# Fitting a helical minibinder to an eL8/eL30/eS12/Gadd45 domain

The starting design is a 74-residue minibinder that lays two helices against its target, a ribosomal protein eL8/eL30/eS12/Gadd45 domain-containing protein from Brassicales. All structures and binding effects described here are computed, not measured.

Target sequence: MRGVTPINPQKKIEADSNPVKESDYYEGERLTHLLDLIQRGIETSKLSNVNSLPEKIWLKKQIAIGINEVTRVLERMNPNNTSDQQQNPKQLQVVIVVADCKPRMLTKHIPNLAASRNVPVLYVRDNKRASLRLGELVKLKTALAIGIKARGNDLNLLLQQIFPRDS

Starting binder: MSLEEIEELLDELEDEVYDLFDEIQEELAREYQENAENEEEEEEYERILRILIRFTDIFRRAFREVRRELEELQ

Predicted complex (target, then binder):
């Protein structure tokens, strides 16, 4: 009886996505700072890229744009319980998801999916305008989620200052 | 047509499908947020969105299966 440990990953996922972590919510001035940092990282990384790709094509190589692409990239990553399968390096550094809009059914799966791949999630709130803020960042009208791809570029380095997570 | 050309076409198709689903889902979510005035209207938007989410899941699984089969041919 005492040796029984729950195998329910929901407990672990709930703890990782626990709203008690106020540091995972971005609104007001914190949100503006975060978005400015990402925008500067995009601009700096673009200067380091000498290929002269069209901006949208280059941007999609740095950022998974939209809930469907974020979901696809996360699903392709190995879950944490696969004993460090080194054949699939970490593809996303962080996921940023809108948290001030209805309906939540479009995005509610992302926190658990990201946690199972050891990818941190940031929640953005701007008085029902968060999707417009994310869209502007990636040159769209709206976006409900984006994933910053792990490319080892200046954008990734700037974001490490916020998330000095081990790895 | 080579296997490589088929894979490129599948990549282009998948990108277009996801872009389209993102646009539709985001537009309906915006309409839900701006226009739903009572529980009956909220339920109608939620029904439509569940159908679209189900379609997206079907496509995602189909693309995954086709890619797996193509990789086995190599």
């Amino acid at each position: 009886m005492r040796g029984v440990t729950p195998i329910n990953p929901q407990k672990k996922i709930e703890a990782d996505s626990n709203p008690v972590k106020e540091s995972d919510y971005y609104e007001g001035e914190r949100l503006t700072h975060l978005l400015d940092l990402i925008q500067r990282g995009i601009e700096t990384s673009k200067l380091s890229n000498v290929n002269s790709l069209p901006e949208k094509i280059w941007l999609k190589k740095q950022i998974a744009i939209g809930i469907n692409e974020v979901t696809r990239v996360l699903e392709r990553m190995n879950p944490n319980n696969t004993s460090d399968q080194q054949q699939n390096p970490k593809q996303l550094q962080v996921v940023i998801v809108v948290a001030d809009c209805k309906p939540r059914m479009l995005t509610k799966h992302i926190p658990n999916l990201a946690a199972s791949r050891n990818v941190p999630v940031l929640y953005v709130r701007d008085n029902k305008r968060a999707s417009l803020r994310l869209g502007e960042l990636v040159k769209l009208k709206t976006a409900l989620a984006i994933g910053i791809k792990a490319r080892g570029n200046d954008l990734n380095l700037l974001l490490q200052q916020i998330f000095p997570r081990d790895s | 047509m080579s296997l490589e050309e088929i894979e490129e076409l599948l990549d282009e198709l998948e990108d277009e499908v996801y872009d389209l689903f993102d646009e539709i889902q985001e537009e309906l979510a915006r309409e839900y947020q701006e226009n739903a005035e009572n529980e009956e209207e909220e339920e109608e938007y939620e029904r439509i969105l569940r159908i679209l989410i189900r379609f997206t899941d079907i496509f995602r699984r189909a693309f995954r299966e086709v890619r797996r089969e193509l990789e086995e041919l190599q």

Helix 1 runs from target R72, past target N68, to the loops around target P103 and T142. Helix 2 returns across target M105 and L106 toward target E75 and R76. Throughout, residues not labelled as the target's belong to the binder.

## The loop around target P103

The first mutant is Q25W+Y32W+Q33M+L49Y. Originally, Q25 hydrogen-bonds to target N68 and Q33 to the backbone of target K102, while Y32 and L49 together cover target K102, P103 and L106. It would seem that these mutations leave predicted affinity far lower. The binder can no longer be placed reliably on the target. Three larger aromatic side chains may crowd the loop while two hydrogen-bonding amides disappear, but no single mutation can be blamed.

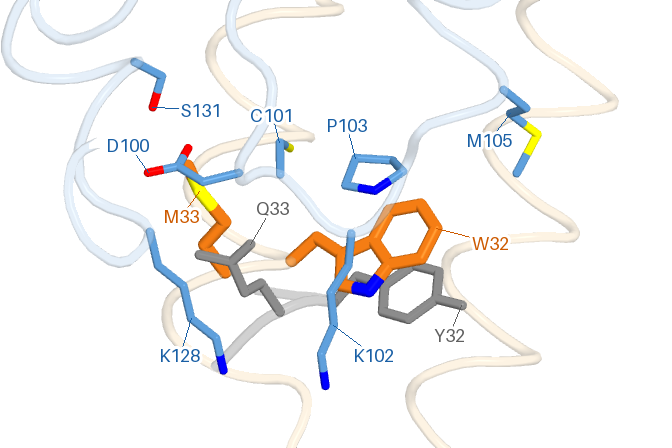
Q33M and Y32W near target C101, K102, P103 and K128, with old side chains gray, new ones orange and target residues blue. Throughout, dashed lines are the polar contacts of just the one model drawn; only those that persist from model to model count as bonds in the text.

R50K changes an arginine that grazes target M105. It yields a binder predicted to grip the target about as firmly as the starting design, which is retained. The lysine rests against target M105 and several salt bridges appear elsewhere, so added contacts need not signal an improvement.

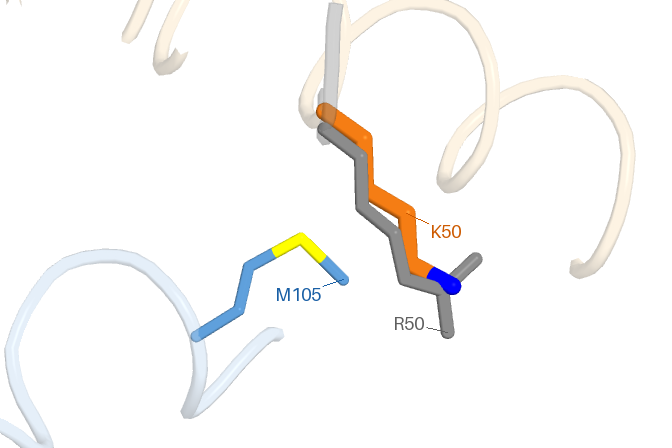
R50K beside target M105.

In E14D+E26G+L49I+R50T, the original E14 pairs with target R72, E26 hydrogen-bonds to target T142 and lies against target L144, L49 covers target P103 and L106, and R50 skims target M105. The combination likely makes a looser binder than the starting design and is dropped. D14 keeps the salt bridge and I49 still covers the loop, but G26 gives up the hydrogen bond and most of the packing. Glycine also destabilizes helices, making E26G a plausible, though unisolated, cause.

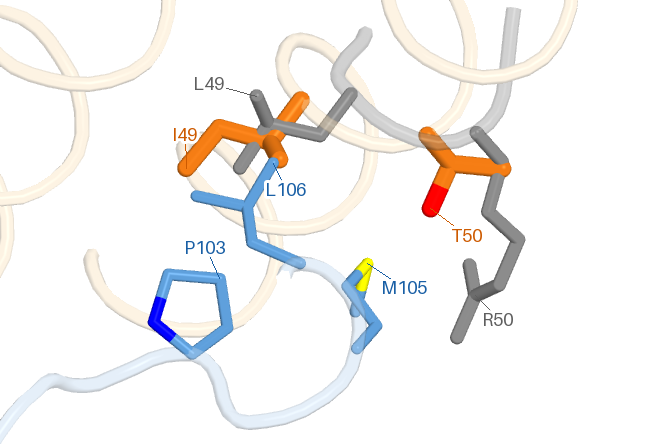
L49I and R50T beside target P103, M105 and L106.

## Helix 1 and the surface around target N68

F21L replaces a phenylalanine that only brushes target N68. If it goes ahead, the starting design is expected to be roughly matched as a binder, and the mutation is not kept. Leucine makes the same marginal contact, suggesting that the aromatic ring offers the target little.

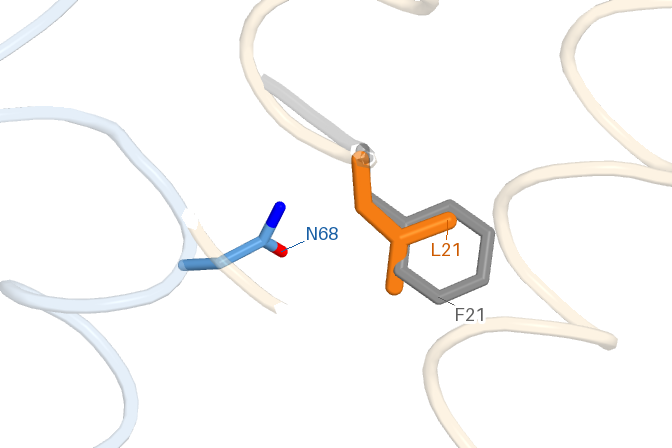
F21L near target N68.

Y18D replaces a tyrosine lying against target N68 and R72. It would seem that this leaves predicted affinity far higher, and the mutant becomes the best design so far. D18 still touches target N68 and now forms a salt bridge with target R72. Elsewhere, E14 pairs with target R76, and R60 settles against target R72 and pairs with target E75. A compact carboxylate probably complements the arginine better than a bulky neutral ring does. The bridge from R60 is unlikely to explain the gain alone, since it also appears in mutants that bring no improvement.

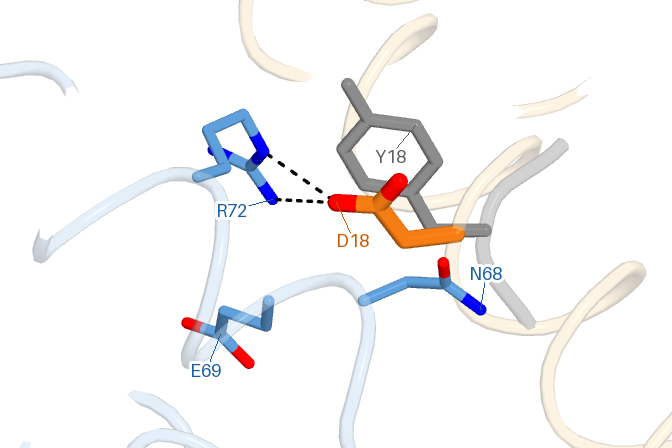
Y18D among target N68, E69 and R72.

With Y18D carried forward, E27Q neutralizes a glutamate that has no lasting contact with the target. The resulting binder is modelled to grip about as firmly as the best design so far, and E27 stays. Glutamine finds no partner either, which probably explains the indifference.

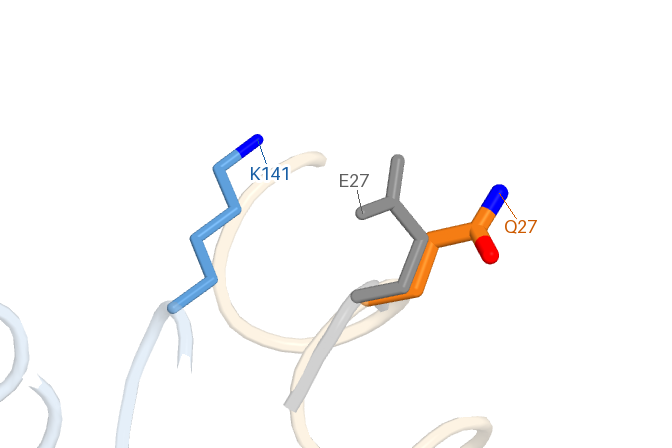
E27Q shown with target K141.

F21N puts a small polar amide in place of the ring at the fringe of target N68. The prediction is a looser binder than the best design so far, so F21 stays. The faint contact with target N68 persists and does not explain the loss. Because leucine is tolerated here, the position may need a hydrophobic side chain to support the binder's own fold.

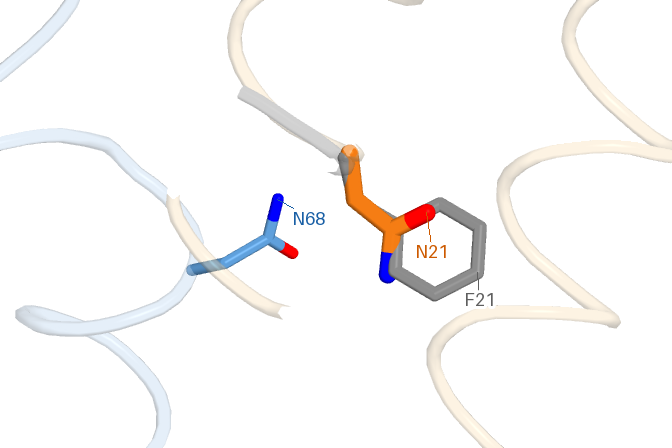
F21N near target N68.

## The edges of the interface

E46Q removes the charge from a side chain resting on target M105. If it goes ahead, the best design so far should be about matched in predicted binding, and E46 is retained. Glutamine rests on the same methionine, a contact that presumably depends more on shape than on charge.

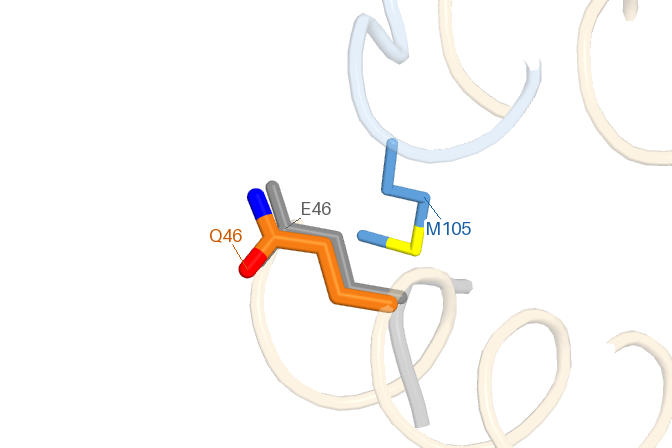
E46Q beside target M105.

The next mutant is R30E+T56M+R64H+R67E. Beforehand, R30 lies near target K141 and R67 against target R76, while T56 and R64 just reach target N68 and E75, respectively. The four mutations appear to leave computed affinity higher, and all join Y18D in the best design so far.

E30 now forms a salt bridge with target K141, and E67 another with target R76. M56 lies against target N68 and H64 against target R76, to which R60 adds a backbone hydrogen bond, although A29 eases away from target P103. Turning two like-charge encounters into attractions is a reasonable explanation, but the individual contributions are not separated.

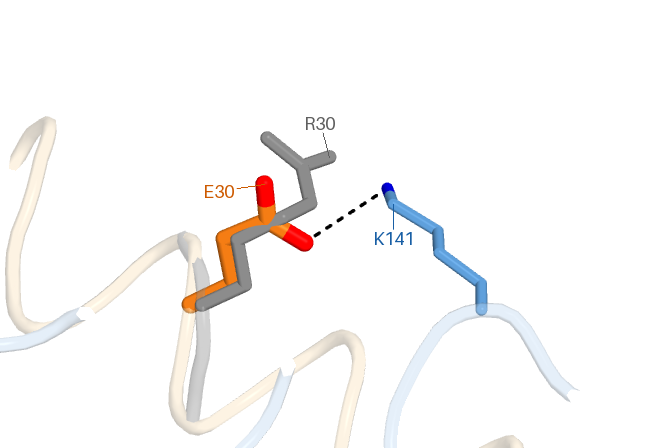
R30E beside target K141.

## Helix 1 from target R72 to the loops

D15S removes an aspartate that pairs with target R72 but also sits close to the negative target E69. It yields a binder expected to hold on about as firmly as the best design so far, and is not adopted. Serine merely grazes target K60. Losing an attraction and a repulsion together may leave the balance unchanged.

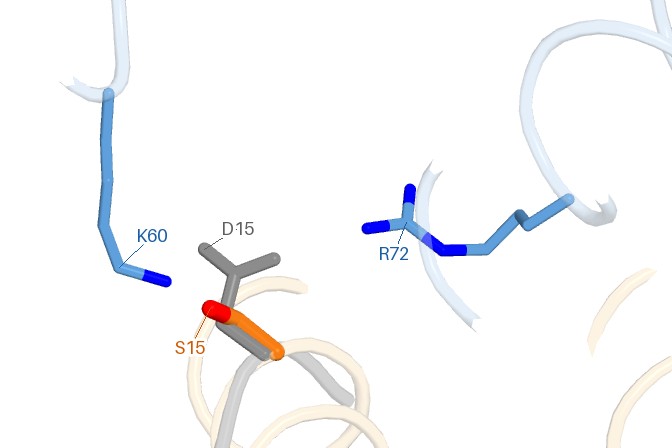
D15S near target K60 and R72.

D15S+D18Y+Q25M+E31I alters that aspartate again, along with D18, which pairs with target R72, Q25, which hydrogen-bonds to target N68, and E31, which has no regular partner. The set likely makes a far looser binder, by prediction, and is discarded. Y18 touches target R72 and M25 touches target L106, but both salt bridges and the hydrogen bond are gone, and helix 2 loses some packing. Since D15S alone is neutral and Y18D brings a large gain, the return to tyrosine is the leading suspect, though Q25M may add to the cost.

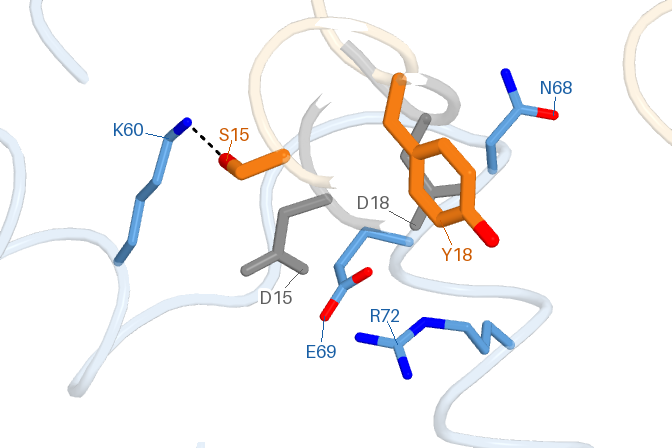
D18Y and D15S among target K60, N68, E69 and R72.

In D19S+D22S+A29Q+E30S, the original D19 and E30 pair with target K60 and K141, respectively. D22 touches target G66 and hydrogen-bonds to the backbone and side chain of target N68, while A29 skims the loop around target P103. If these mutations go ahead, the best design so far is predicted to remain the better binder, so they are left out. S22 preserves both hydrogen bonds, and Q29 adds others to the backbone of target K102 and P103. These gains apparently fail to repay two lost salt bridges and thinner packing at position 22.

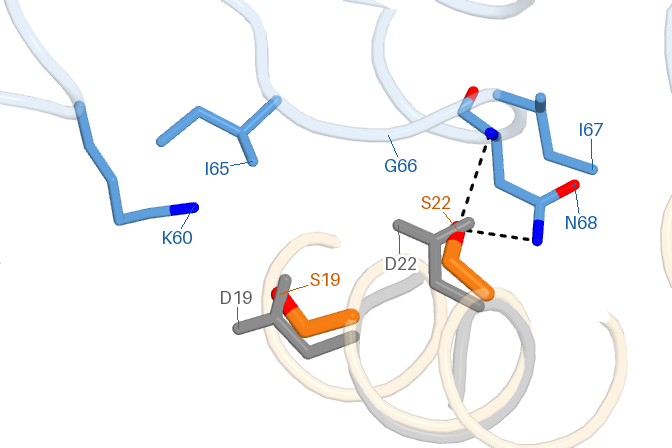
D22S and D19S beside target K60, G66 and N68.

D18E+D22Y+L49H+R50V changes both aspartates that meet target N68, plus two residues now lying against target M105. It would seem to leave predicted affinity far lower, and is set aside. No dependable bound arrangement emerges, so contacts cannot supply the reason. Tyrosine may be too large for the site of D22, and histidine may be too polar for that of L49.

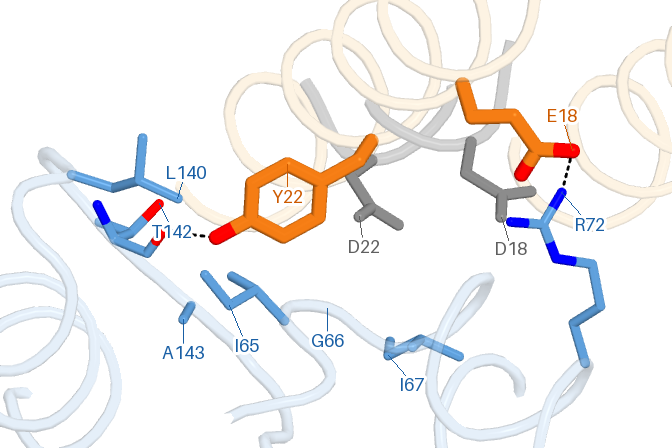
D22Y and D18E shown with target G66, I67, R72 and T142.

E30W+Y32R+Q33L+E67D alters the partners of target K141 and R76, the tyrosine on target K102 and P103, and the glutamine bonded to the backbone of target K102. It yields a binder modelled to grip less firmly than the best design so far, and is not kept. D67 maintains its salt bridge, but W30 trades one for contact with target L132. R32 retains only target P103, and L33 cannot make the side-chain hydrogen bond. The lost polar contacts are a likely shared cause.

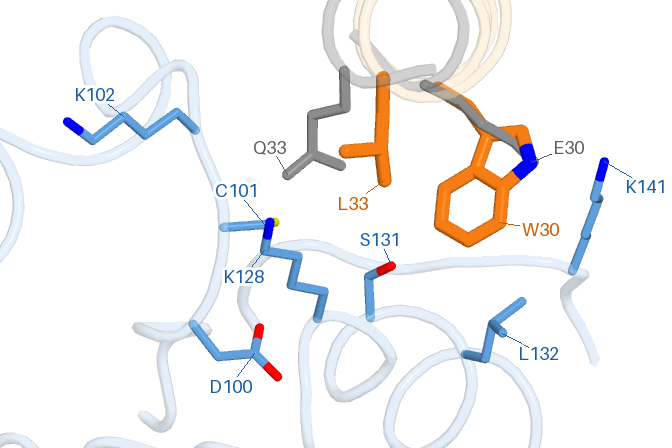
Q33L and E30W among target K102, K128, L132 and K141.

Q33R exchanges only that glutamine, which also lies against target C101. The mutant is predicted to be neither appreciably tighter nor looser than the best design so far, and Q33 stays. Arginine reproduces the packing and the hydrogen bond to the backbone of target K102, suggesting that either long hydrogen-bond donor will serve.

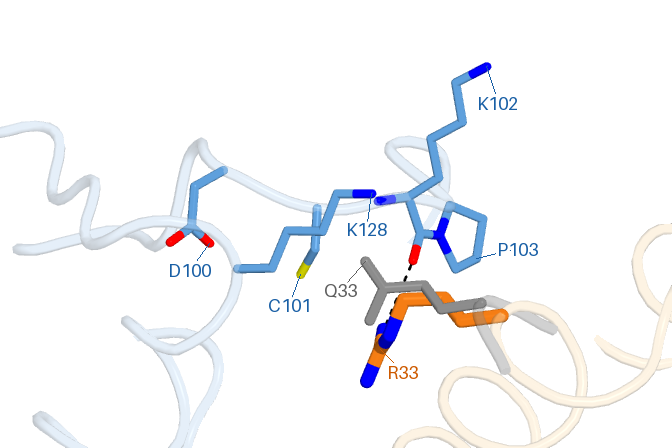
Q33R beside target C101, K102 and P103.

## Along the target helix from N68 to R76

F21V shrinks the side chain that lightly touches target N68. If it goes ahead, the best design so far is expected to be roughly matched, and F21 remains. The contact is again slight. Valine and leucine are tolerated where asparagine is not, which supports the inference that hydrophobicity matters more here than size.

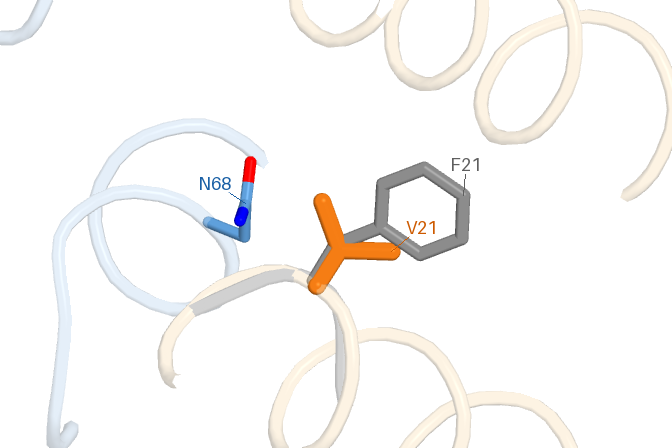
F21V near target N68.

R60L replaces an arginine that lies across target T71 and R72, pairs with target E75 and makes a backbone hydrogen bond with target R76. It would seem that this one mutation leaves predicted affinity far lower, so R60 is kept. Leucine makes no sustained contact with the target, and I53 loses its hold on target M105 and L106. The long, charged arginine probably helps seat much of helix 2.

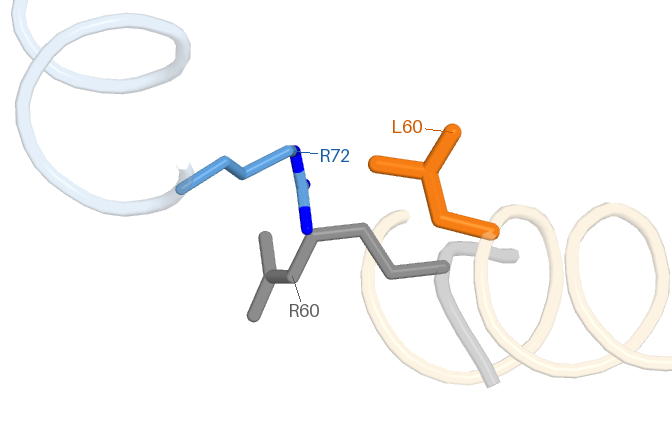
R60L near target R72, with the old binder superimposed on the new pose.

## What the target asks of a binder

The best design overall is Y18D+R30E+T56M+R64H+R67E. It has a confidently modelled interface and is predicted to bind far better than the starting design.

Final binder: MSLEEIEELLDELEDEVDDLFDEIQEELAEEYQENAENEEEEEEYERILRILIRFMDIFRRAFHEVERELEELQ

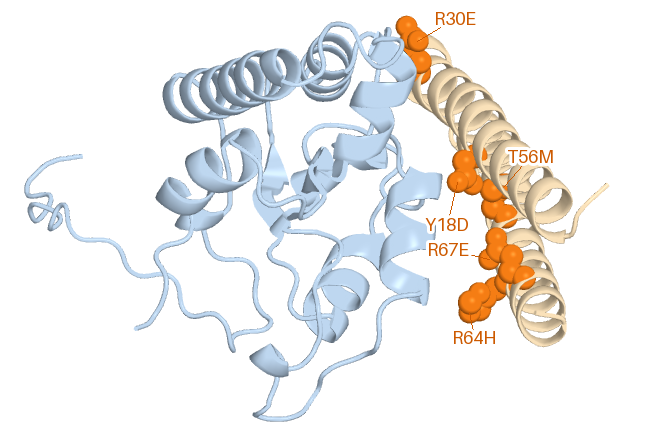
The whole final complex, with the target pale blue, the binder pale orange and side chains that differ from the start as orange spheres.

The predictions favor a binder that complements the target's charges. The clearest evidence, from single mutations, supports aspartate at position 18 facing target R72 and arginine at position 60 reaching target E75. Combined mutations also point, less certainly, to acidic residues at 19, 30 and 67, opposite target K60, K141 and R76.

Between these charges, the favored design keeps hydrogen bonds from D22 and Q25 to target N68, from E26 to target T142, and from position 33, where glutamine or arginine serves, to the backbone of target K102. Y32, L49 and I53 cover the nonpolar patch of target P103, M105 and L106. Position 21 does best when hydrophobic, whereas 15, 27, 46 and 50 tolerate the mild changes tried.

The predictions argue against tyrosine at 18, leucine at 60 and asparagine at 21. More tentatively, they discourage positive charges facing target K141 and R76, glycine at 26, and large aromatic side chains in place of the polar partners of target N68.